Nanobody variants against a Rhabditida glutaredoxin

The target is glutaredoxin from Rhabditida: MLRALQRSFISTSRLYSTATPKLSSELKNKIDKMVKADDVVVFMKGTQQEPMCGFSRNVKLVLDFHDVKFKDYNVLEDQELREGVKAYSEWPTIPQVFVKGEFVGGCDIVVQMHKDGEIS

The starting nanobody, numbered sequentially along its chain: EVQLVESGGRLVRTGGSLRLSCAASGLTSGKIIMSWFRQAPGKEREVVADIWLSSGRTWHADFVKGRFTISRDNAKNTVYLQMNSLKPEDTAVYYCARFVISPYDFEEHWGQGTQVTVSS

This is the structural model for those sequences.
């Protein structure tokens, strides 16, 4: 599993005090369940069979290269989810990769970990 | 070194058609994805379409679906973007890009771009 990815997700952030965190308890609980639905969960534009943006496609390419199975959620079908997951992870872009319920990063992080040999 | 040379960009009227070409030297083995991106003035670069060279599988962004088609001619090492029903919002510099994934590496190479201008 992507053990090295997990070590890089934790950061000190001032975002927890932002003026506009719009994450209801109901939506937060839903996302909690979604990120725990599989060992690796990816919120992406499109699906792993039909990735719809270059960044989501690049994450899929890296994970497929390493034979990492993952559960995908297509945020283009659910705008509330798309914005909610950004608030949940405190990360402003899609795709977003979670490992064992913990946010690891987006496309740039995953690609860099591949290059560094940290995915296996 | 890999070189990507785009051609075919020009001024066309709304509703018109245009075919872009991307000639690539040095195409080799591995998982190779060829892509078209575009960047309009003052906007971020966005993915338009992908093609996986080994399988021929394609993907197209929703904003061009049904109007643009990516294709390949492996004998000529060339990738095309057929653009139909052009709109003024399709005005942009169009870039060809090549992505190759291998162990411990993720290569991306970009062409210089070709200007497409759609007049109303």
């Amino acid at each position: 599993m992507l053990r090295a990815l997990q070590r890089s997700f934790i950061s000190t952030s001032r975002l927890y005090s932002t003026a506009t965190p719009k994450l209801s308890s109901e939506l937060k609980n839903k996302i909690d369940k979604m990120v725990k639905a599989d060992d690796v969960v990816v919120f992406m534009k499109g699906t792993q069979q039909e990735p719809m943006c270059g960044f989501s496609r690049n994450v899929k390419l890296v994970l497929d290269f390493h034979d990492v199975k993952f559960k995908d959620y297509n945020v283009l079908e659910d705008q509330e989810l798309r914005e909610g997951v950004k608030a949940y992870s405190e990360w402003p872009t899609i795709p977003q990769v979670f490992v064992k319920g913990e946010f690891v990063g987006g496309c740039d992080i995953v690609v860099q970990m591949h290059k560094d040999g940290e995915i296996s | 070194e890999v070189q990507l040379v785009e051609s075919g960009g020009r001024l066309v009227r709304t509703g018109g058609s245009l075919r872009l070409s991307c000639a690539a030297s040095g195409l080799t083995s591995g998982k190779i994805i060829m892509s078209w991106f575009r960047q309009a003035p003052g906007k971020e670069r966005e993915v338009v379409a992908d093609i996986w060279l080994s399988s021929g599988r394609t993907w197209h962004a929703d904003f061009v679906k049904g109007r643009f088609t990516i294709s390949r001619d492996n004998a000529k090492n060339t990738v095309y973007l057929q653009m139909n029903s052009l709109k003024p919002e399709d005005t942009a510099v169009y870039y060809c890009a090549r992505f190759v994934i291998s162990p411990y590496d993720f290569e991306e190479h970009w062409g210089q771009g070709t200007q497409v201008t759609v007049s109303s």

All structures and binding outcomes here come from computed models of the complex, and none is measured.

What happens if the first round makes the mutation D105P in the binder's CDR3?

Prediction: The variant is far less likely to bind, by the model. Binder D105 makes a backbone hydrogen bond to target H114, and with proline the nanobody cannot be placed reliably. Proline lacks an amide hydrogen and restricts the backbone, so it may disrupt that bond or the shape of the loop. The starting design remains the template, the best so far, on which the next round builds.

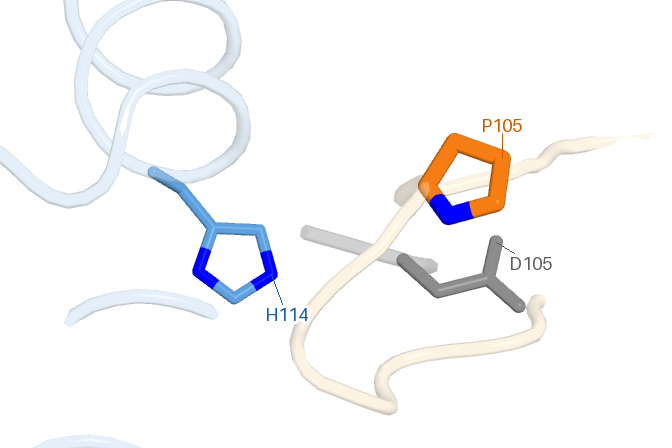
D105P beside target H114, with the old side chain in gray, the new one in orange and the target in blue. Here and below, any dashes link polar atoms that lie close in one sampled model; the description keeps to bonds found in a majority of the models.

How does F106M, one position further along CDR3, affect binding?

Prediction: It is predicted to bind far more weakly. Binder F106 rests against target N58, L61, V62 and V111, a mostly nonpolar patch formed by helices. The methionine variant has no dependable binding geometry. Methionine is also hydrophobic, but a flexible chain probably fills this space less well than a flat ring.

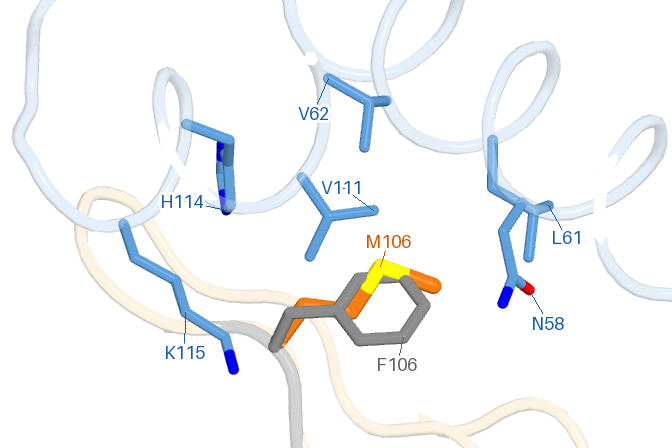
F106M among target N58, L61, V62, V111, H114 and K115.

What does D50L do in the binder's CDR2?

Prediction: Far worse binding is predicted. Binder D50 forms a salt bridge with target R57, and the model settles on no trustworthy complex once it is replaced. Leucine offers neither a negative charge nor a side-chain hydrogen bond acceptor, which likely leaves the target's arginine short of a partner.

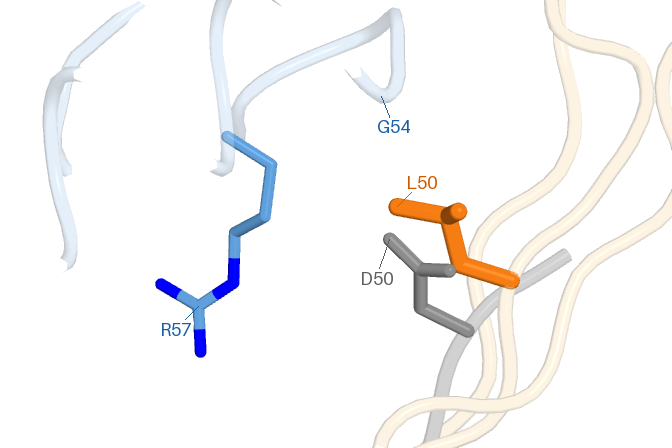
D50L with target G54 and R57.

Back in CDR3, what follows from I101Y?

Prediction: By the model, binding becomes much less likely. Binder I101 nestles among target L61, V62, F65 and H114, whereas the tyrosine variant cannot be positioned with confidence. A long ring ending in a hydroxyl may be too large and too polar for a space that suits a compact, branched side chain.

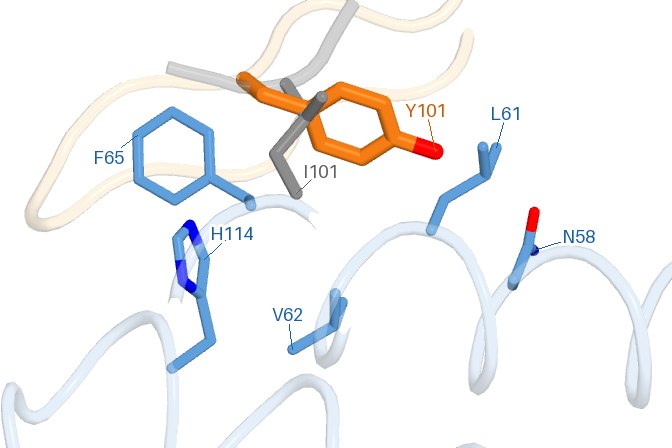
I101Y near target N58, L61, V62, F65 and H114.

And if the same position takes glutamate, as I101E?

Prediction: This too is predicted to bind far worse. No reliable complex emerges, so the explanation rests on the old contacts. Glutamate would bring a charge up against target L61, V62 and F65, presumably shedding water with little to repay the cost. The template is still the starting design.

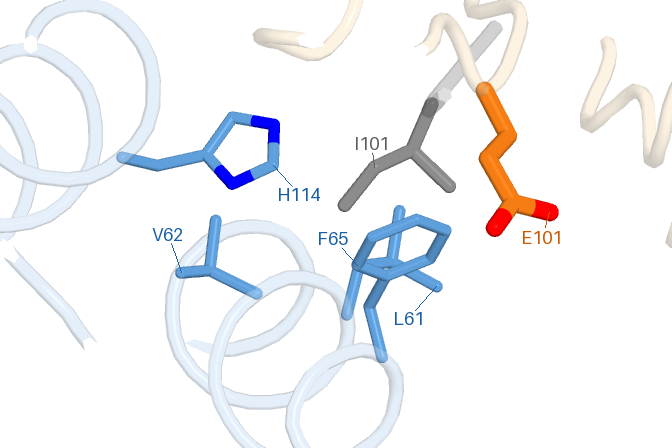
I101E laid onto the earlier design's pose, with target L61, V62, F65 and H114.

What comes of making two CDR1 mutations together, K31I and S35D?

Prediction: The pair is predicted to bind more tightly, and both mutations enter the template. Binder K31 has no lasting contact with the target, while I31 lies against target F65. At binder position 35, a hydrogen bond to target R57 becomes a salt bridge. Elsewhere, binder W52 gains contact with target L61 and binder V47 loses contact with target C53. This round alone cannot say which mutation helps.

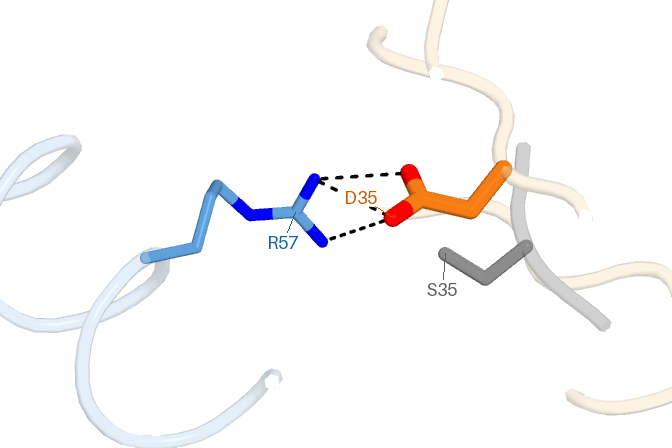
S35D beside target R57.

How does the binder fare with D35N in CDR1 and S102T in CDR3?

Prediction: Weaker binding is predicted, so neither is kept. Binder N35 makes a hydrogen bond to target R57 in place of the salt bridge, and binder T102 retains serine's backbone hydrogen bond to target H114. Asparagine may suit the arginine less well, or threonine's branching may strain the loop, but the two effects are not separated here.

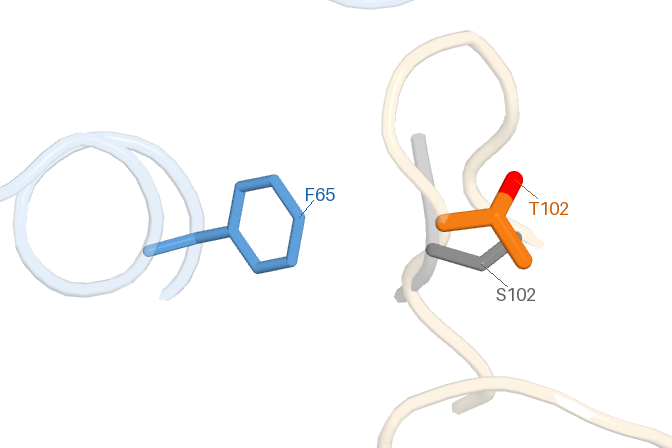
S102T with target F65.

What is the effect of D105I in CDR3?

Prediction: The variant is more likely to bind, by the model, and becomes the template. Binder I105 makes the same backbone hydrogen bond to target H114 as aspartate, so the contacts do not explain the gain. Taken with the proline round, it suggests that this position needs a suitable backbone and can do without a negative charge.

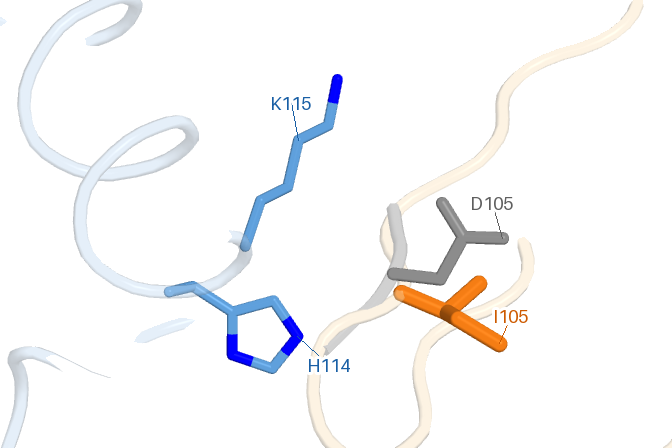
D105I next to target H114 and K115.

With K31I, S35D and D105I in place, what does F106R do?

Prediction: It is predicted to bind much more weakly. The binder's phenylalanine covers target N58, L61, V62 and V111, and with arginine the model finds no convincing arrangement. Arginine has a flat end group, but its charge is probably costly to bury against leucine and valines.

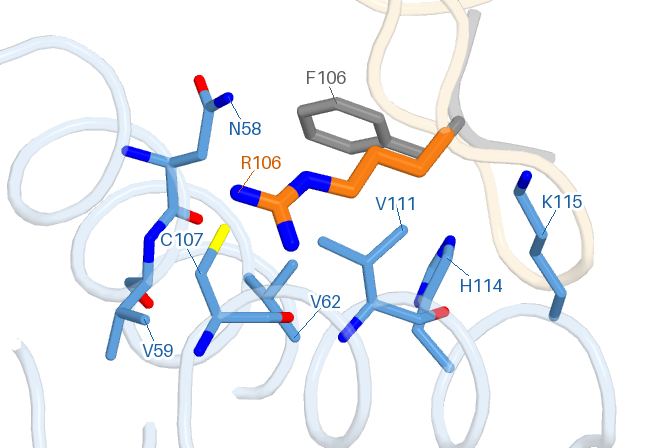
F106R laid onto the earlier design's pose, with target residues including N58, V62, C107 and V111.

What if neighbouring CDR3 residues change together, as I101M and S102Y?

Prediction: The model makes this variant far less likely to bind. In the template, binder I101 touches target V62, F65 and H114, and binder S102 has its backbone hydrogen bond to H114. The double mutant's placement is too uncertain to read. Losing isoleucine's branched shape, adding tyrosine's bulk or both could be responsible.

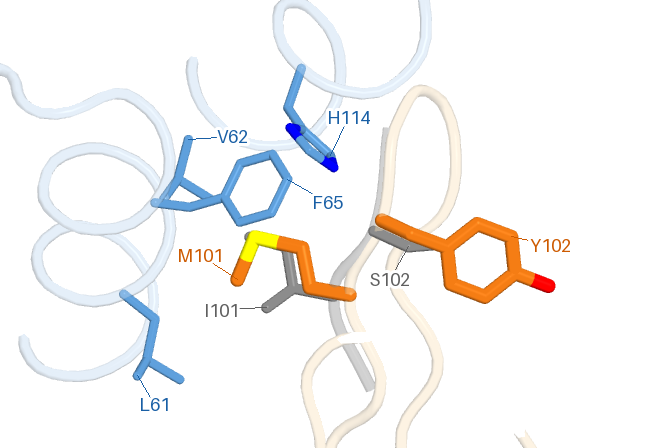
I101M and S102Y with target L61, V62, F65 and H114.

How does D35I, made alone in CDR1, compare with the template?

Prediction: It is predicted to bind worse. Binder I35 still touches target R57, but the salt bridge is gone, and binder F99 loses its own contact with that arginine. A bulkier, nonpolar side chain offers no polar partner to the charged group and may also nudge it out of position.

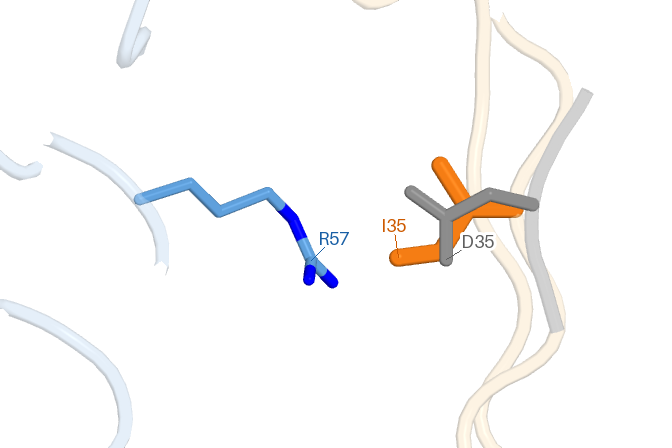
D35I beside target R57.

What does F106M do when tried on the present template?

Prediction: Far weaker binding is again predicted. This time the complex can be read, and binder M106 touches the same target residues as phenylalanine: N58, L61, V62 and V111. The identity of the neighbours therefore does not explain the loss. The ring's breadth and rigidity may give a closer fit against them.

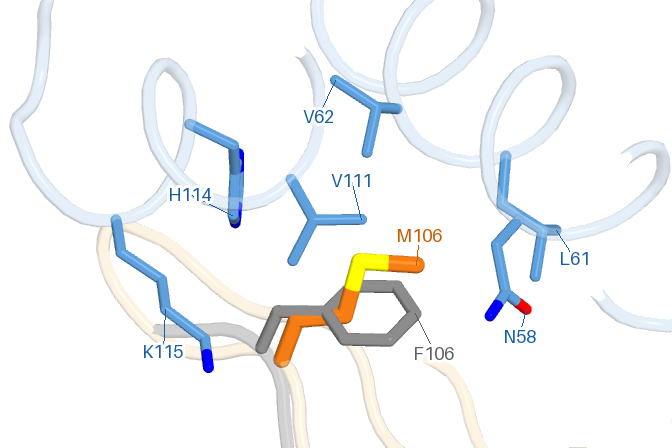
F106M surrounded by target N58, L61, V62, V111, H114 and K115.

What happens when Y104H exchanges one CDR3 ring for another?

Prediction: The variant is predicted to bind about as well, and the template keeps tyrosine. Binder Y104 lies against target D116 and G117, where a helix gives way to a loop. Histidine instead makes a hydrogen bond to the backbone of target K115, and one interaction seems to offset the other.

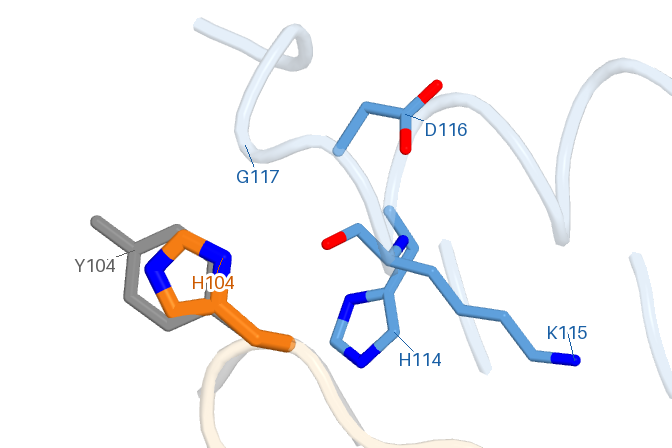
Y104H near target H114, K115, D116 and G117.

Where does combining W59S in CDR2 with F106I in CDR3 lead?

Prediction: The combination is less likely to bind, by the model. Binder W59 leans on target E50, whereas serine only grazes target Q49. Binder I106 keeps contact with target V111 but trades N58, L61 and V62 for H114 and K115. Each mutation removes an aromatic surface, and the loss cannot be assigned to either alone.

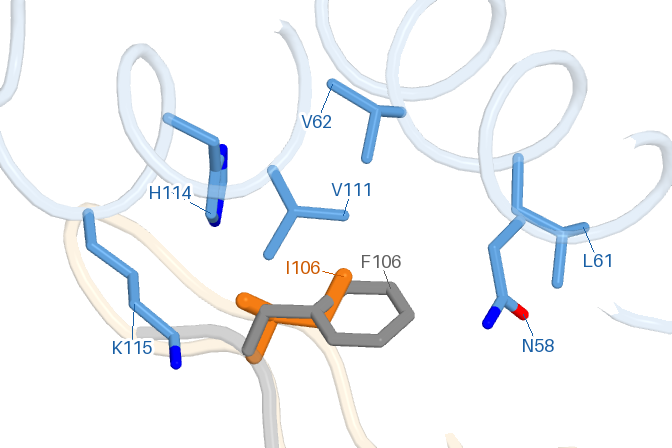
F106I with target N58, L61, V62, V111, H114 and K115.

What about S102R in CDR3?

Prediction: Predicted binding is essentially unchanged, and serine stays. Binder R102 makes the same backbone hydrogen bond to target H114. Because that bond does not appear to depend on the binder's side chain, a long, flexible arginine can plausibly find room without adding anything useful.

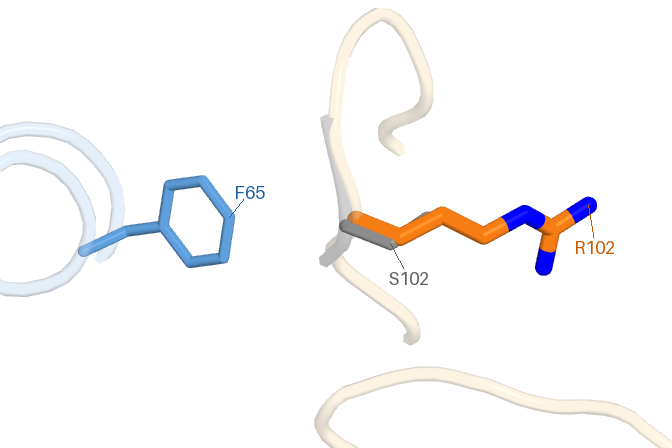
S102R with target F65.

What happens when D35S returns this CDR1 position to its starting residue?

Prediction: The variant is predicted to bind far more tightly and becomes the template. The salt bridge to target R57 gives way to a hydrogen bond, and binder W59 gains contact with target P51. Binder D50 already pairs with that arginine, so a second carboxylate may bring crowding or repulsion that a small, neutral serine avoids. This suggests that K31I drives the earlier gain from K31I and S35D, although it is never tested alone.

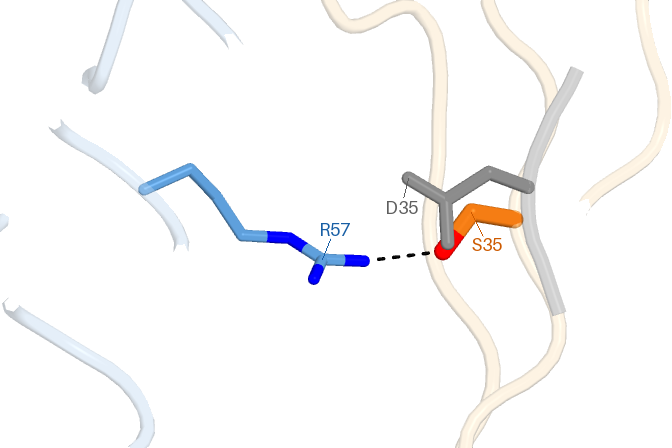
D35S beside target R57.

How does this template respond to W59Y in CDR2?

Prediction: By the model, the variant is about as likely to bind, and tryptophan is retained. Binder W59 makes a hydrogen bond to the backbone of target Q49 and rests on E50 and P51. Tyrosine keeps only the E50 contact, which hints that an aromatic ring against this target loop supplies most of what the position offers.

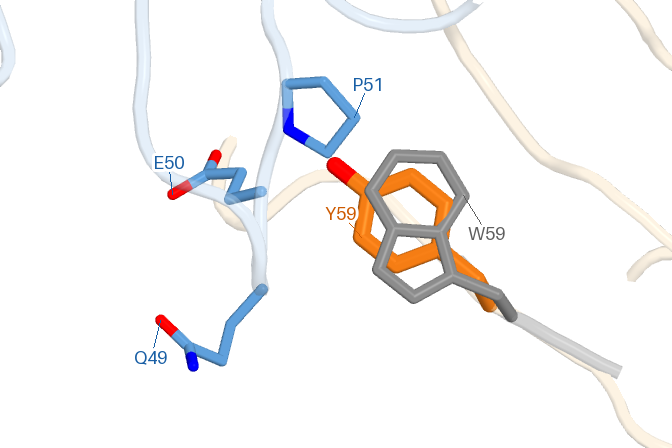
W59Y alongside target Q49, E50 and P51.

What does F106H do in CDR3?

Prediction: Much worse binding is predicted. In this template, binder F106 sits against target N58, V62 and V111, and the histidine variant yields no credible placement. Histidine is aromatic but smaller and more polar, so the patch appears to favor a ring that is also broad and hydrophobic.

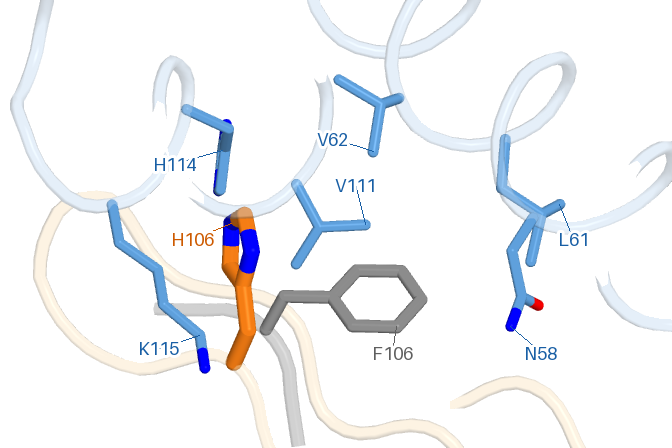
F106H laid onto the earlier design's pose, with target N58, L61, V62, V111, H114 and K115.

What follows from T28A and S29F together in CDR1?

Prediction: The pair is predicted to bind about the same and is not carried forward. Neither binder position holds a persistent contact with the target before or after the change. Even a large hydrophobic side chain presumably adds little when it has no target surface to lie against.

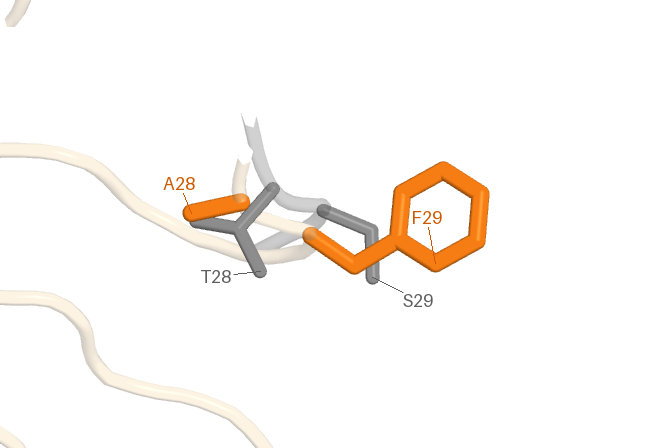
T28A and S29F, with no target residue close enough to be drawn.

The best design overall carries K31I and D105I, with serine restored at position 35. It is predicted to bind far better than the start, and its interface is modelled with confidence.

Its sequence is: EVQLVESGGRLVRTGGSLRLSCAASGLTSGIIIMSWFRQAPGKEREVVADIWLSSGRTWHADFVKGRFTISRDNAKNTVYLQMNSLKPEDTAVYYCARFVISPYIFEEHWGQGTQVTVSS

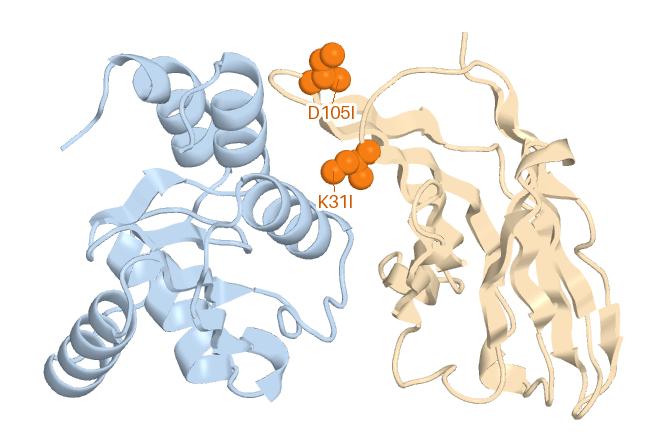
The whole final complex, with the target in pale blue, the binder in pale orange and the side chains that differ from the start as orange spheres.

What, then, does this target want from a binder? The predictions favor closely fitting hydrophobic side chains against its helices: binder F106 on target N58, V62 and V111, and binder I101 on target V62, F65 and H114. Every variant that replaces either is predicted to bind worse, even when the substitute is hydrophobic. Binder I31 probably extends this nonpolar contact at target F65.

Around target R57, the predictions favor an aspartate at binder position 50 and a small, neutral hydrogen-bonding serine at 35. Near target H114, they favor keeping the backbone hydrogen bonds of binder positions 102 and 105, with isoleucine preferred to aspartate at 105. Against the target loop around E50, either tryptophan or tyrosine serves at binder position 59. Binder positions 28, 29 and 104 tolerate the changes tried, as 102 tolerates arginine.

In the binder, the models argue against proline at 105, charged or polar groups at 101 and 106, and nonpolar replacements at 35 and 50. They also disfavor a second acid beside target R57, even though it adds a salt bridge.